Substitutions in a minibinder against UPF0102 protein Rsph17029_0461

The target is UPF0102 protein Rsph17029_0461 from Cereibacter sphaeroides.

Target sequence: MSGEVSYYAGQTAEEAVARIYDRSGRPVAARRWRGVSGEIDLIAREGAEVIFIEVKKSKSHAAAAARLSRRQMDRIYGAASEFLAGEPRGQLTASRFDVALVDALGRVEIIENAFAA

Starting binder sequence: SRRRRELEELLRIFREWKRHIEKGHEITLRAYREAGLGPSSPPVRRERRQYEQAIRFLERAIRELEEELRAL

Structure prediction before any mutation:
């Protein structure tokens, strides 16, 4: 795994995850959505539910998962609330938080509803 | 010992994450049951699938970390 591969894989990681959601009936509505509190890597929809997706890449899925912290999750919660304020039902919109873990080989493991809001 | 401390901290993080998912699962299943949703209903099946997926990942990650710690 070289630095060049990681750079392209980083862009490919978000794109690969987005494609997985798109192809499974959960179209991606936004990428790198920036709020005041933080940035959300991907936002997808499944019916009326909004799915906030954090993409983590490392040499293994476990190493990627270890990069999540409570403080990062708090910033993601804040940005998600900002996004929901623009939705028709606002904060009453059904939502969940997924984590997509990408290893050095580009293999994706998605943990749906990975942490409570 | 730096590597040992790092592995021990990662184990704490993953074990805490697992506990949160287990607790959330219990709460969610109770809420569905109180709403009259049986075990074959789509939302309950989705919750169980998501739970099983997350737990399998966390248990695998915890096992791998425990094995690495034992090898030090």
């Amino acid at each position: 795994m070289s630095g060049e591969v990681s750079y392209y894989a980083g862009q490919t990681a978000e794109e690969a995850v987005a494609r997985i959601y798109d192809r499974s009936g959960r179209p991606v509505a936004a990428r790198r959505w920036r709020g005041v509190s933080g940035e959300i890597d991907l936002i997808a929809r499944e019916g009326a539910e909004v799915i906030f997706i954090e993409v983590k890449k490392s040499k293994s899925h476990a190493a990627a998962a270890a990069r999540l912290s409570r403080r990062q999750m708090d910033r993601i919660y804040g940005a998600a609330s900002e996004f929901l304020a623009g939705e028709p039902r606002g904060q009453l919109t059904a939502s969940r938080f997924d984590v997509a873990l990408v290893d050095a080989l580009g293999r994706v493991e998605i943990i749906e509803n990975a942490f409570a809001a | 010992s730096r590597r040992r401390r790092e592995l021990e901290e990662l184990l704490r993080i993953f074990r805490e994450w697992k506990r949160h998912i287990e607790k959330g699962h219990e709460i969610t299943l109770r809420a569905y049951r109180e709403a009259g949703l049986g075990p074959s209903s789509p939302p309950v099946r989705r919750e169980r699938r998501q739970y099983e997926q997350a737990i399998r990942f966390l248990e695998r990650a915890i096992r791998e970390l425990e094995e690495e710690l034992r090898a030090l």

All structures and binding outcomes here are computed, and none is measured.

The first variant, with binder substitutions Phe57 to Ala and Arg60 to Asn in helix 2, looks like a worse predicted binder than the start. Neither design docks convincingly, so contacts cannot say why. The start remains the incumbent, the design each variant builds on until one beats it.

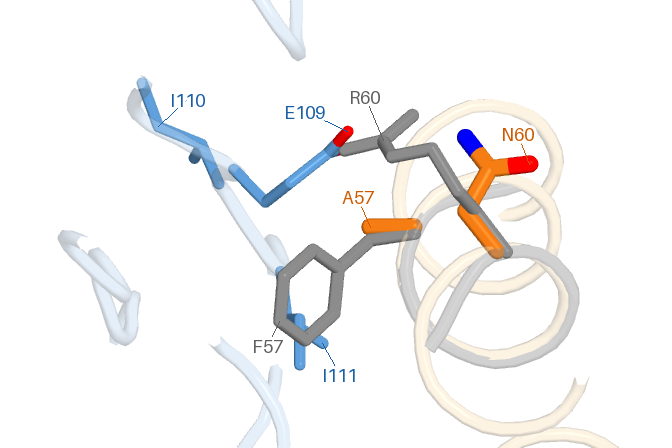
Phe57 to Ala and Arg60 to Asn, old binder overlaid on the new pose, with old side chains gray, new ones orange and target Glu109, Ile110 and Ile111 blue. Dashes in these pictures mark polar contacts in a single prediction; the discussion ignores those that don't recur across predictions.

The Gln53 to Tyr variant, also in helix 2, is predicted to associate less readily than the incumbent. Again there is no reliable placement to interpret.

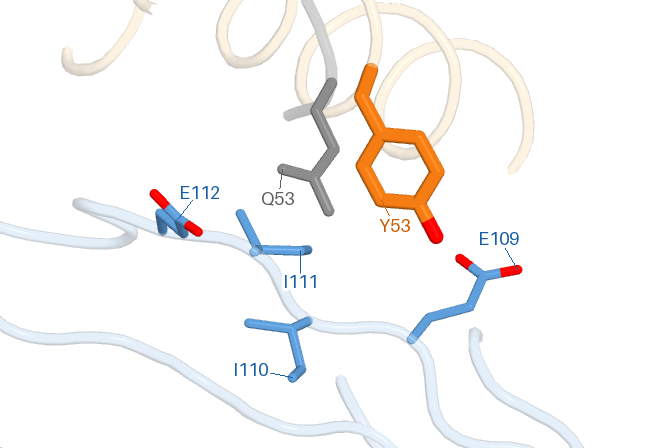
Gln53 to Tyr, with target Glu109 through Glu112.

If Leu10 to Met and Ile13 to Asn are introduced in helix 1, the predicted verdict is a large improvement. The binder now has a well-defined position, with Met10 against target Ala66 and Asn13 lacking a consistent partner. Flexible methionine may fit that surface better, or removing a greasy isoleucine may help, but the effects cannot be separated. Both substitutions carry forward.

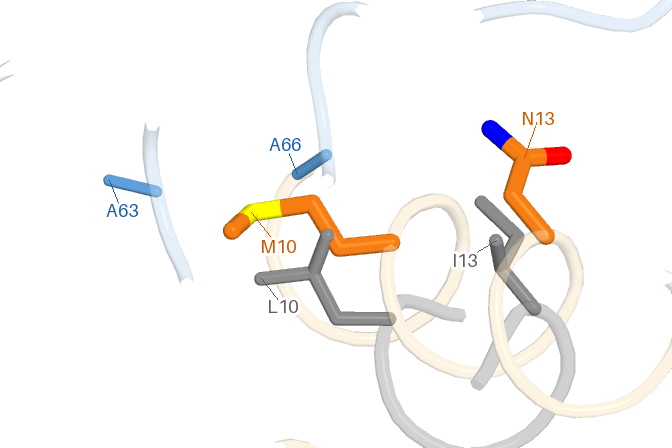
Leu10 to Met and Ile13 to Asn, with target Ala63 and Ala66.

Predicted binding, given Gln53 to Trp, drops sharply. Glutamine hydrogen bonds to the backbone of target Ile110 and Glu112. The bulky indole probably cannot reproduce those bonds, and the binder's placement becomes uncertain.

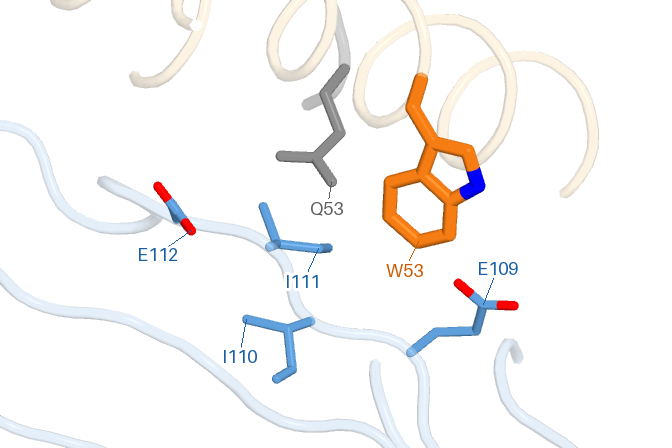
Gln53 to Trp, with target Glu109 through Glu112.

The Gln53 to Arg variant looks like a far worse binder in the prediction. The pose with glutamine's backbone bonds again gives way to an uncertain one. A positive charge near target Glu109 and Glu112 is apparently no substitute for a well-placed amide.

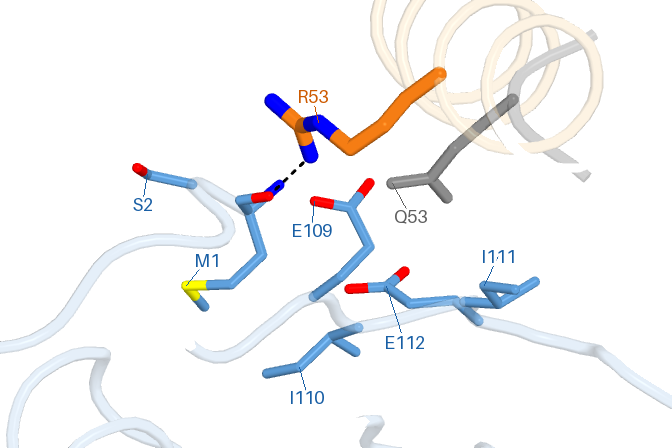
Gln53 to Arg, with target Met1, Ser2 and Glu109 through Glu112.

With Phe57 to Met and Arg60 to Val, the binder is expected to associate much less readily. In the incumbent, Phe57 lies against target His61, Ala65, Leu101 and Ile111, while Arg60 forms a salt bridge with target Glu109. Removing ring and charge together leaves no dependable pose, and neither loss can be blamed alone.

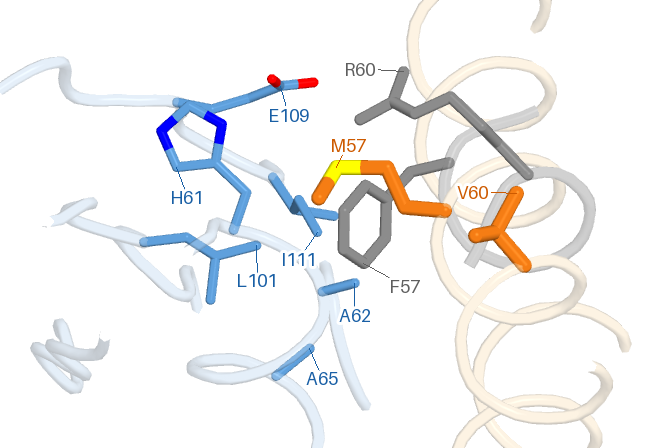
Phe57 to Met and Arg60 to Val, with target His61, Ala65, Leu101, Glu109 and Ile111.

If Phe14 to Leu is made in helix 1, the computed result is a large improvement. Leucine gives up the ring's contact with target Ala62 but keeps Ala65 and Ala66. Meanwhile binder Met10 reaches target Ala63, Asn13 bonds to the backbone of target Ala66, and Trp17 meets target Leu68, although Gln53 loses its bond to target Glu112. The smaller side chain plausibly lets the whole helix settle closer. Leu14 is kept.

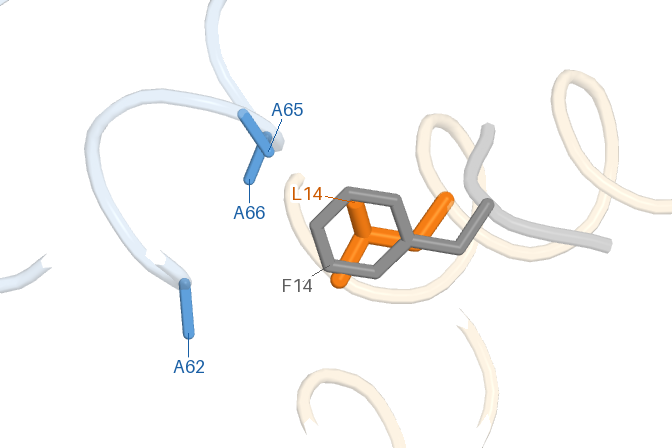
Phe14 to Leu, with target Ala62, Ala65 and Ala66.

Given Glu16 to Gln in helix 1 and Ala61 to Ile in helix 2, modelled binding drops. Position 16 still only grazes target Arg70, and position 61 still rests on target Ala62. Binder Glu47 gains a hydrogen bond to target Asn113, but Arg60 loses its salt bridge, perhaps because the larger isoleucine nudges helix 2.

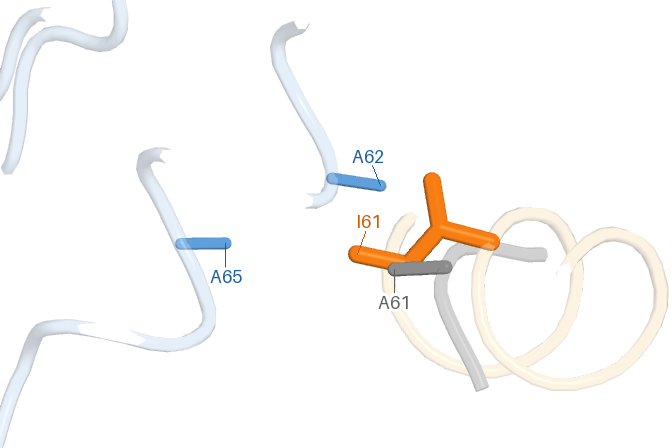
Ala61 to Ile, with target Ala62 and Ala65.

The Leu14 to Met variant looks like a worse predicted binder than the incumbent. Methionine keeps target Ala66 but loses Ala65, suggesting that leucine's branched tip covers the two methyl groups better.

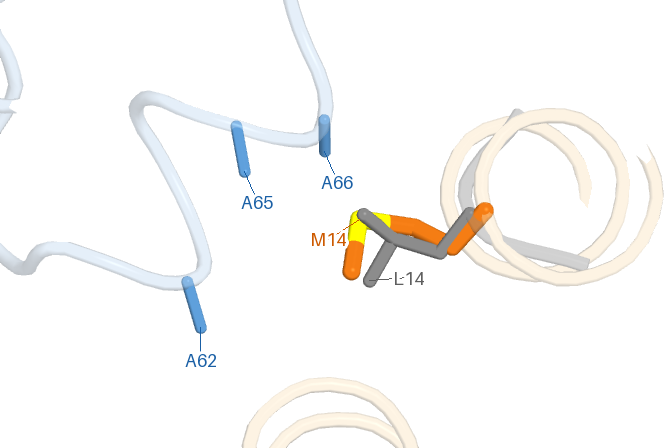
Leu14 to Met, with target Ala62, Ala65 and Ala66.

The variant with Met10 to Ile and Arg46 to Lys is predicted to associate far less readily. In helix 2, lysine behaves like arginine, pairing with target Glu49 close to the like-charged Arg96. Ile10 holds target Ala66 but misses Ala63. Binder Leu14, Trp17 and His20 also lose contact with target Ala66, Met73 and Phe115 respectively, while binder Arg49 gains a salt bridge to target Glu112. Losses along helix 1 cast suspicion on the shorter, beta-branched isoleucine, though it is not tested alone.

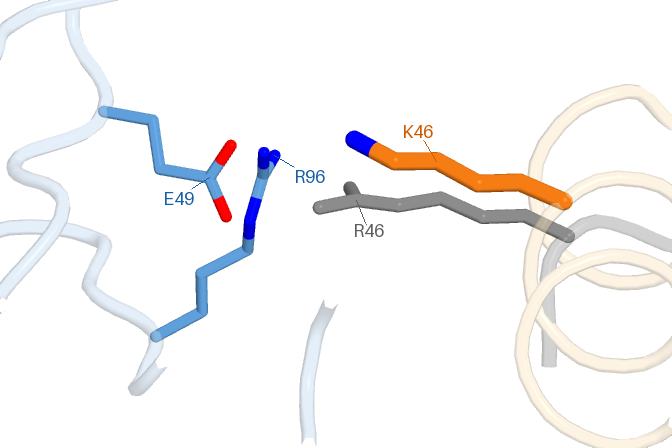
Arg46 to Lys, with target Glu49 and Arg96.

If Arg2 to Glu, Ile21 to Arg and Gln53 to Tyr go in together, the predicted verdict is improvement. Position 2 has no lasting target contact either way. Further along helix 1, Ile21 only brushes target Ala114, whereas the longer, polar arginine hydrogen bonds to the backbone of target Asn113. Tyr53 trades a bond to the target's Ile110 backbone for one to Glu109 and packing against Ile111. Binder Asn13 adds contacts with target Leu68 and Ser69, and Glu16 with target Arg70, while His20 leaves target Phe115. All three substitutions carry forward. Tyr53 fares worse in the starting design, so either context matters or its companions supply the gain.

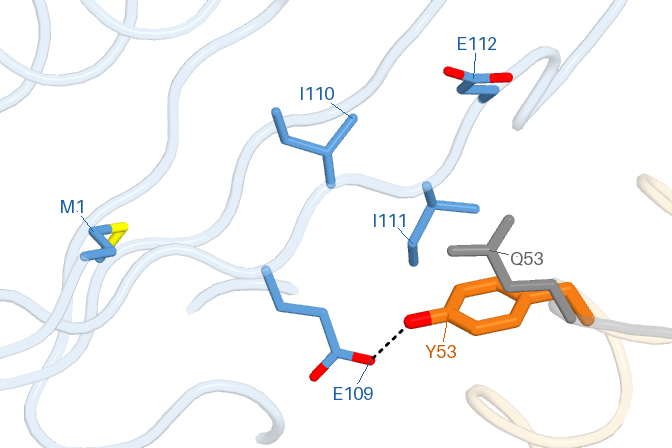
Gln53 to Tyr, with target Met1 and Glu109 through Glu112.

Predicted binding stays about level with Arg3 to Gln, Tyr53 to Gln and Glu68 to Gln. Target Lys59 loses both a like-charged neighbour, binder Arg3, and a salt bridge partner, binder Glu68, so these changes may cancel. Gln53 regains its bond to the backbone of target Ile110 in place of tyrosine's contacts. The incumbent stays.

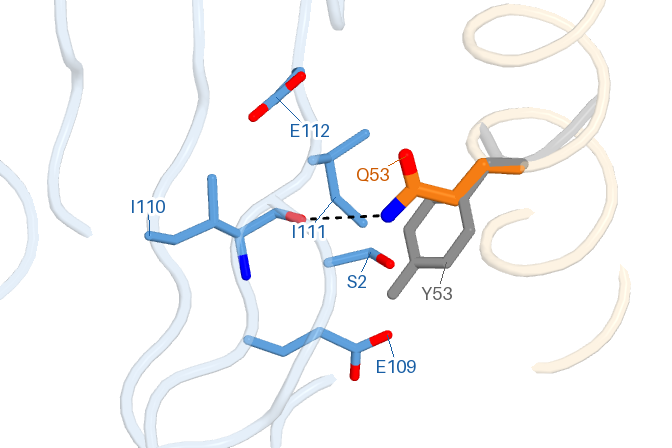
Tyr53 to Gln, with target Ser2 and Glu109 through Glu112.

The Glu64 to Asp variant looks neither better nor worse in the prediction and is not kept. This helix 2 glutamate only skims target Ala62, so the shorter aspartate presumably loses little by falling out of reach.

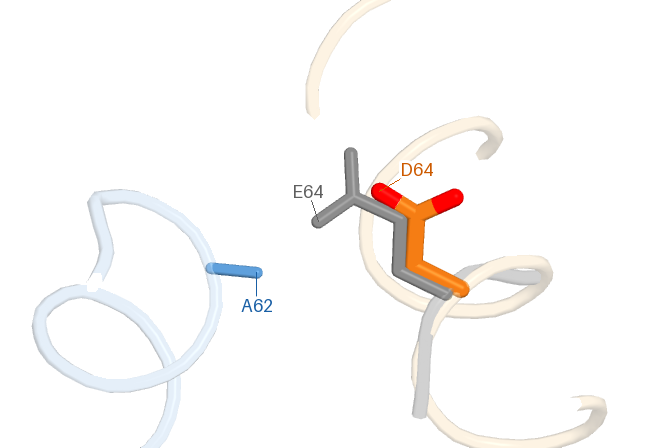
Glu64 to Asp, with target Ala62.

With Arg3 to Glu, Trp17 to Leu and Phe57 to Arg, the binder is computed to associate much less readily. Trp17 contacts target Ala65, Leu68, Met73, Val99, Ile111 and Ala114, and hydrogen bonds to the Ala114 backbone. Leucine retains only the packing with Met73 and Ala114. Arg57 exchanges the ring's packing for a salt bridge to target Glu109, and Glu3 has no stable partner. Lost hydrophobic contact is the likely cost, with each substitution's share unknown.

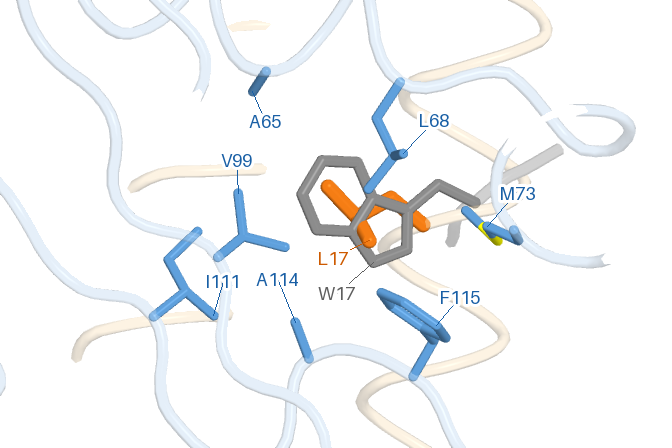
Trp17 to Leu, with target Ala65, Leu68, Met73, Val99, Ile111 and Ala114.

If Phe57 to Gln is introduced alone, the predicted verdict is essentially no change. Glutamine keeps only target Ile111, binder Trp17 loses that same residue, and Arg60 loses its salt bridge, while Glu64 settles against target Ala62. The contacts do not explain why this costs so little. The incumbent keeps Phe57.

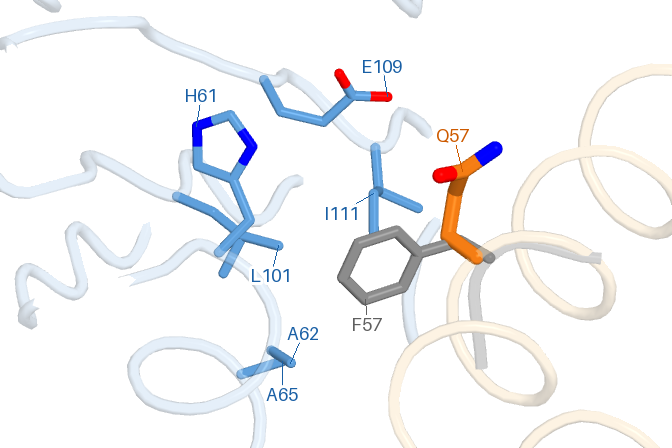
Phe57 to Gln, with target His61, Ala65, Leu101, Glu109 and Ile111.

Given Leu14 to Trp, expected binding falls steeply. Tryptophan touches target Ala65 but no longer Ala66. Binder Met10 loses target Ala63 and Asn13 loses its backbone bond, although Trp17 gains target Phe115. As with phenylalanine here, a large ring seems to prop the helix away.

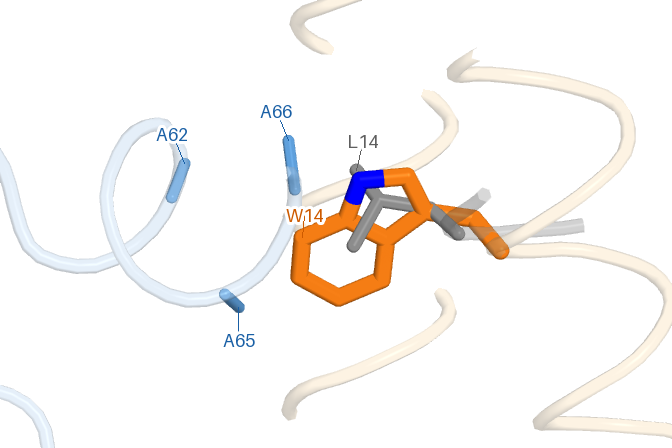
Leu14 to Trp, with target Ala62, Ala65 and Ala66.

The Trp17 to Ile variant looks like a far worse predicted binder. Isoleucine reaches target Leu68, Met73 and Ala114, but misses Ala65, Val99 and Ile111, and its side chain cannot donate a hydrogen bond. New links from binder Arg21 and Arg46 to target Glu112 do not compensate. This single substitution suggests that the site needs the indole's breadth, its NH group, or both.

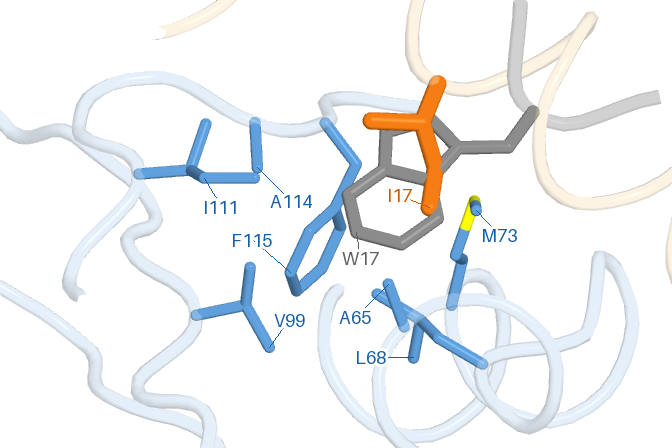
Trp17 to Ile, with target Ala65, Leu68, Met73, Val99, Ile111 and Ala114.

The variant with Arg3 to Asp, Ala54 to Gln and Arg60 to Lys is predicted to associate less readily. In helix 2, Ala54 scarcely meets target Ile111, while glutamine packs there and bonds to the backbone of target Glu112 and Asn113. However, Lys60 drops the salt bridge to target Glu109 and Asp3 finds no partner. Binder Glu16, Trp17 and His20 also lose contacts with target Arg70, Ile111 and Ala116 respectively. The gains on one helix may come at the other's expense.

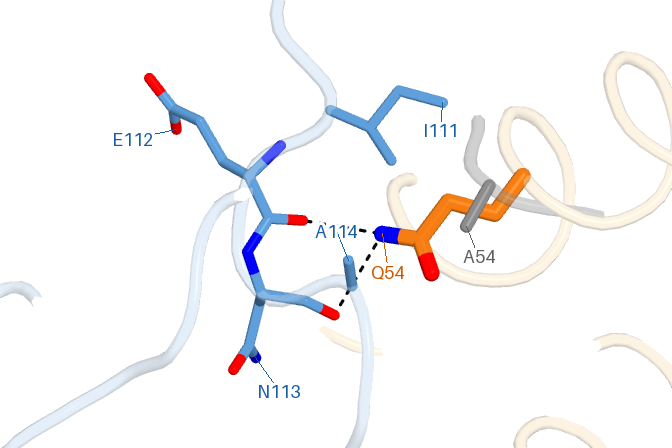
Ala54 to Gln, with target Ile111 through Ala114.

If Leu14 to Met and Trp17 to Ile are combined, the computed verdict is severe impairment. Met14 holds both target Ala65 and Ala66 this time, so coverage alone may not explain leucine's earlier edge. Ile17 retains only target Leu68, and binder His20 loses target Arg70 and Tyr77. Judging from the single substitutions, losing tryptophan probably does most of the damage.

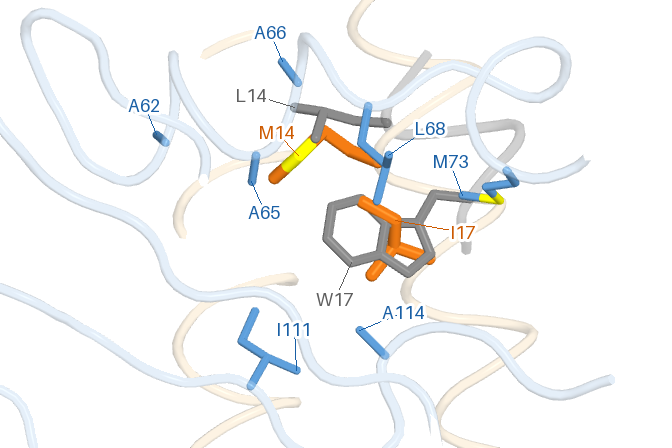
Leu14 to Met and Trp17 to Ile, with target Ala65, Ala66, Leu68, Met73, Ile111 and Ala114.

The best design overall carries Arg2 to Glu, Leu10 to Met, Ile13 to Asn, Phe14 to Leu, Ile21 to Arg and Gln53 to Tyr. It has a confidently modelled interface and is predicted to bind far better than the start.

Final binder sequence: SERRRELEEMLRNLREWKRHREKGHEITLRAYREAGLGPSSPPVRRERRQYEYAIRFLERAIRELEEELRAL

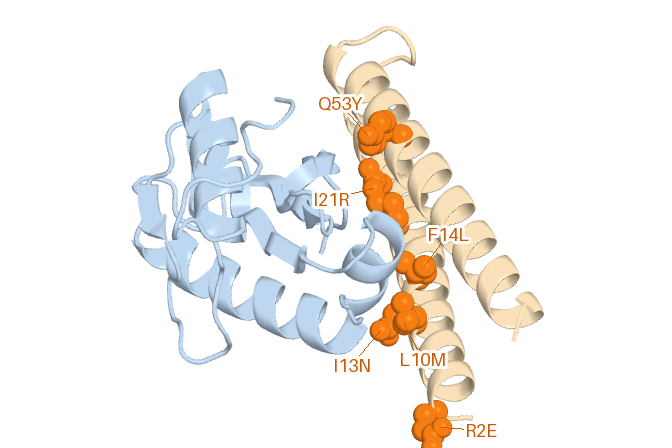
The final complex, with the target pale blue, the binder pale orange and side chains that differ from the start as orange spheres.

The predictions favor a binder whose first helix lies snugly on the target. The clearest preferences are tryptophan at binder position 17, for the hydrophobic site around target Leu68, Met73 and Val99, and leucine at 14, over target Ala65 and Ala66. Methionine at 10, and asparagine at 13 and arginine at 21 for bonds to the target backbone, are also favored, though only as parts of combined changes. Binder Glu16 and His20 add polar contacts with target Arg70 and Tyr77.

On helix 2, the predictions accept tyrosine or glutamine at 53 in the improved binder, either one hydrogen bonding to the target strand around Glu109 and Ile110. Binder Phe57 packs broadly and Arg60 pairs with target Glu109, yet glutamine at 57 does about as well, as does aspartate at 64. The choices to avoid are aromatic rings or methionine at 14, smaller aliphatic side chains at 17, tryptophan or arginine at 53, and replacing Phe57 and Arg60 together. Extra hydrogen bonds or salt bridges do not appear to pay when helix 1 loses its packing.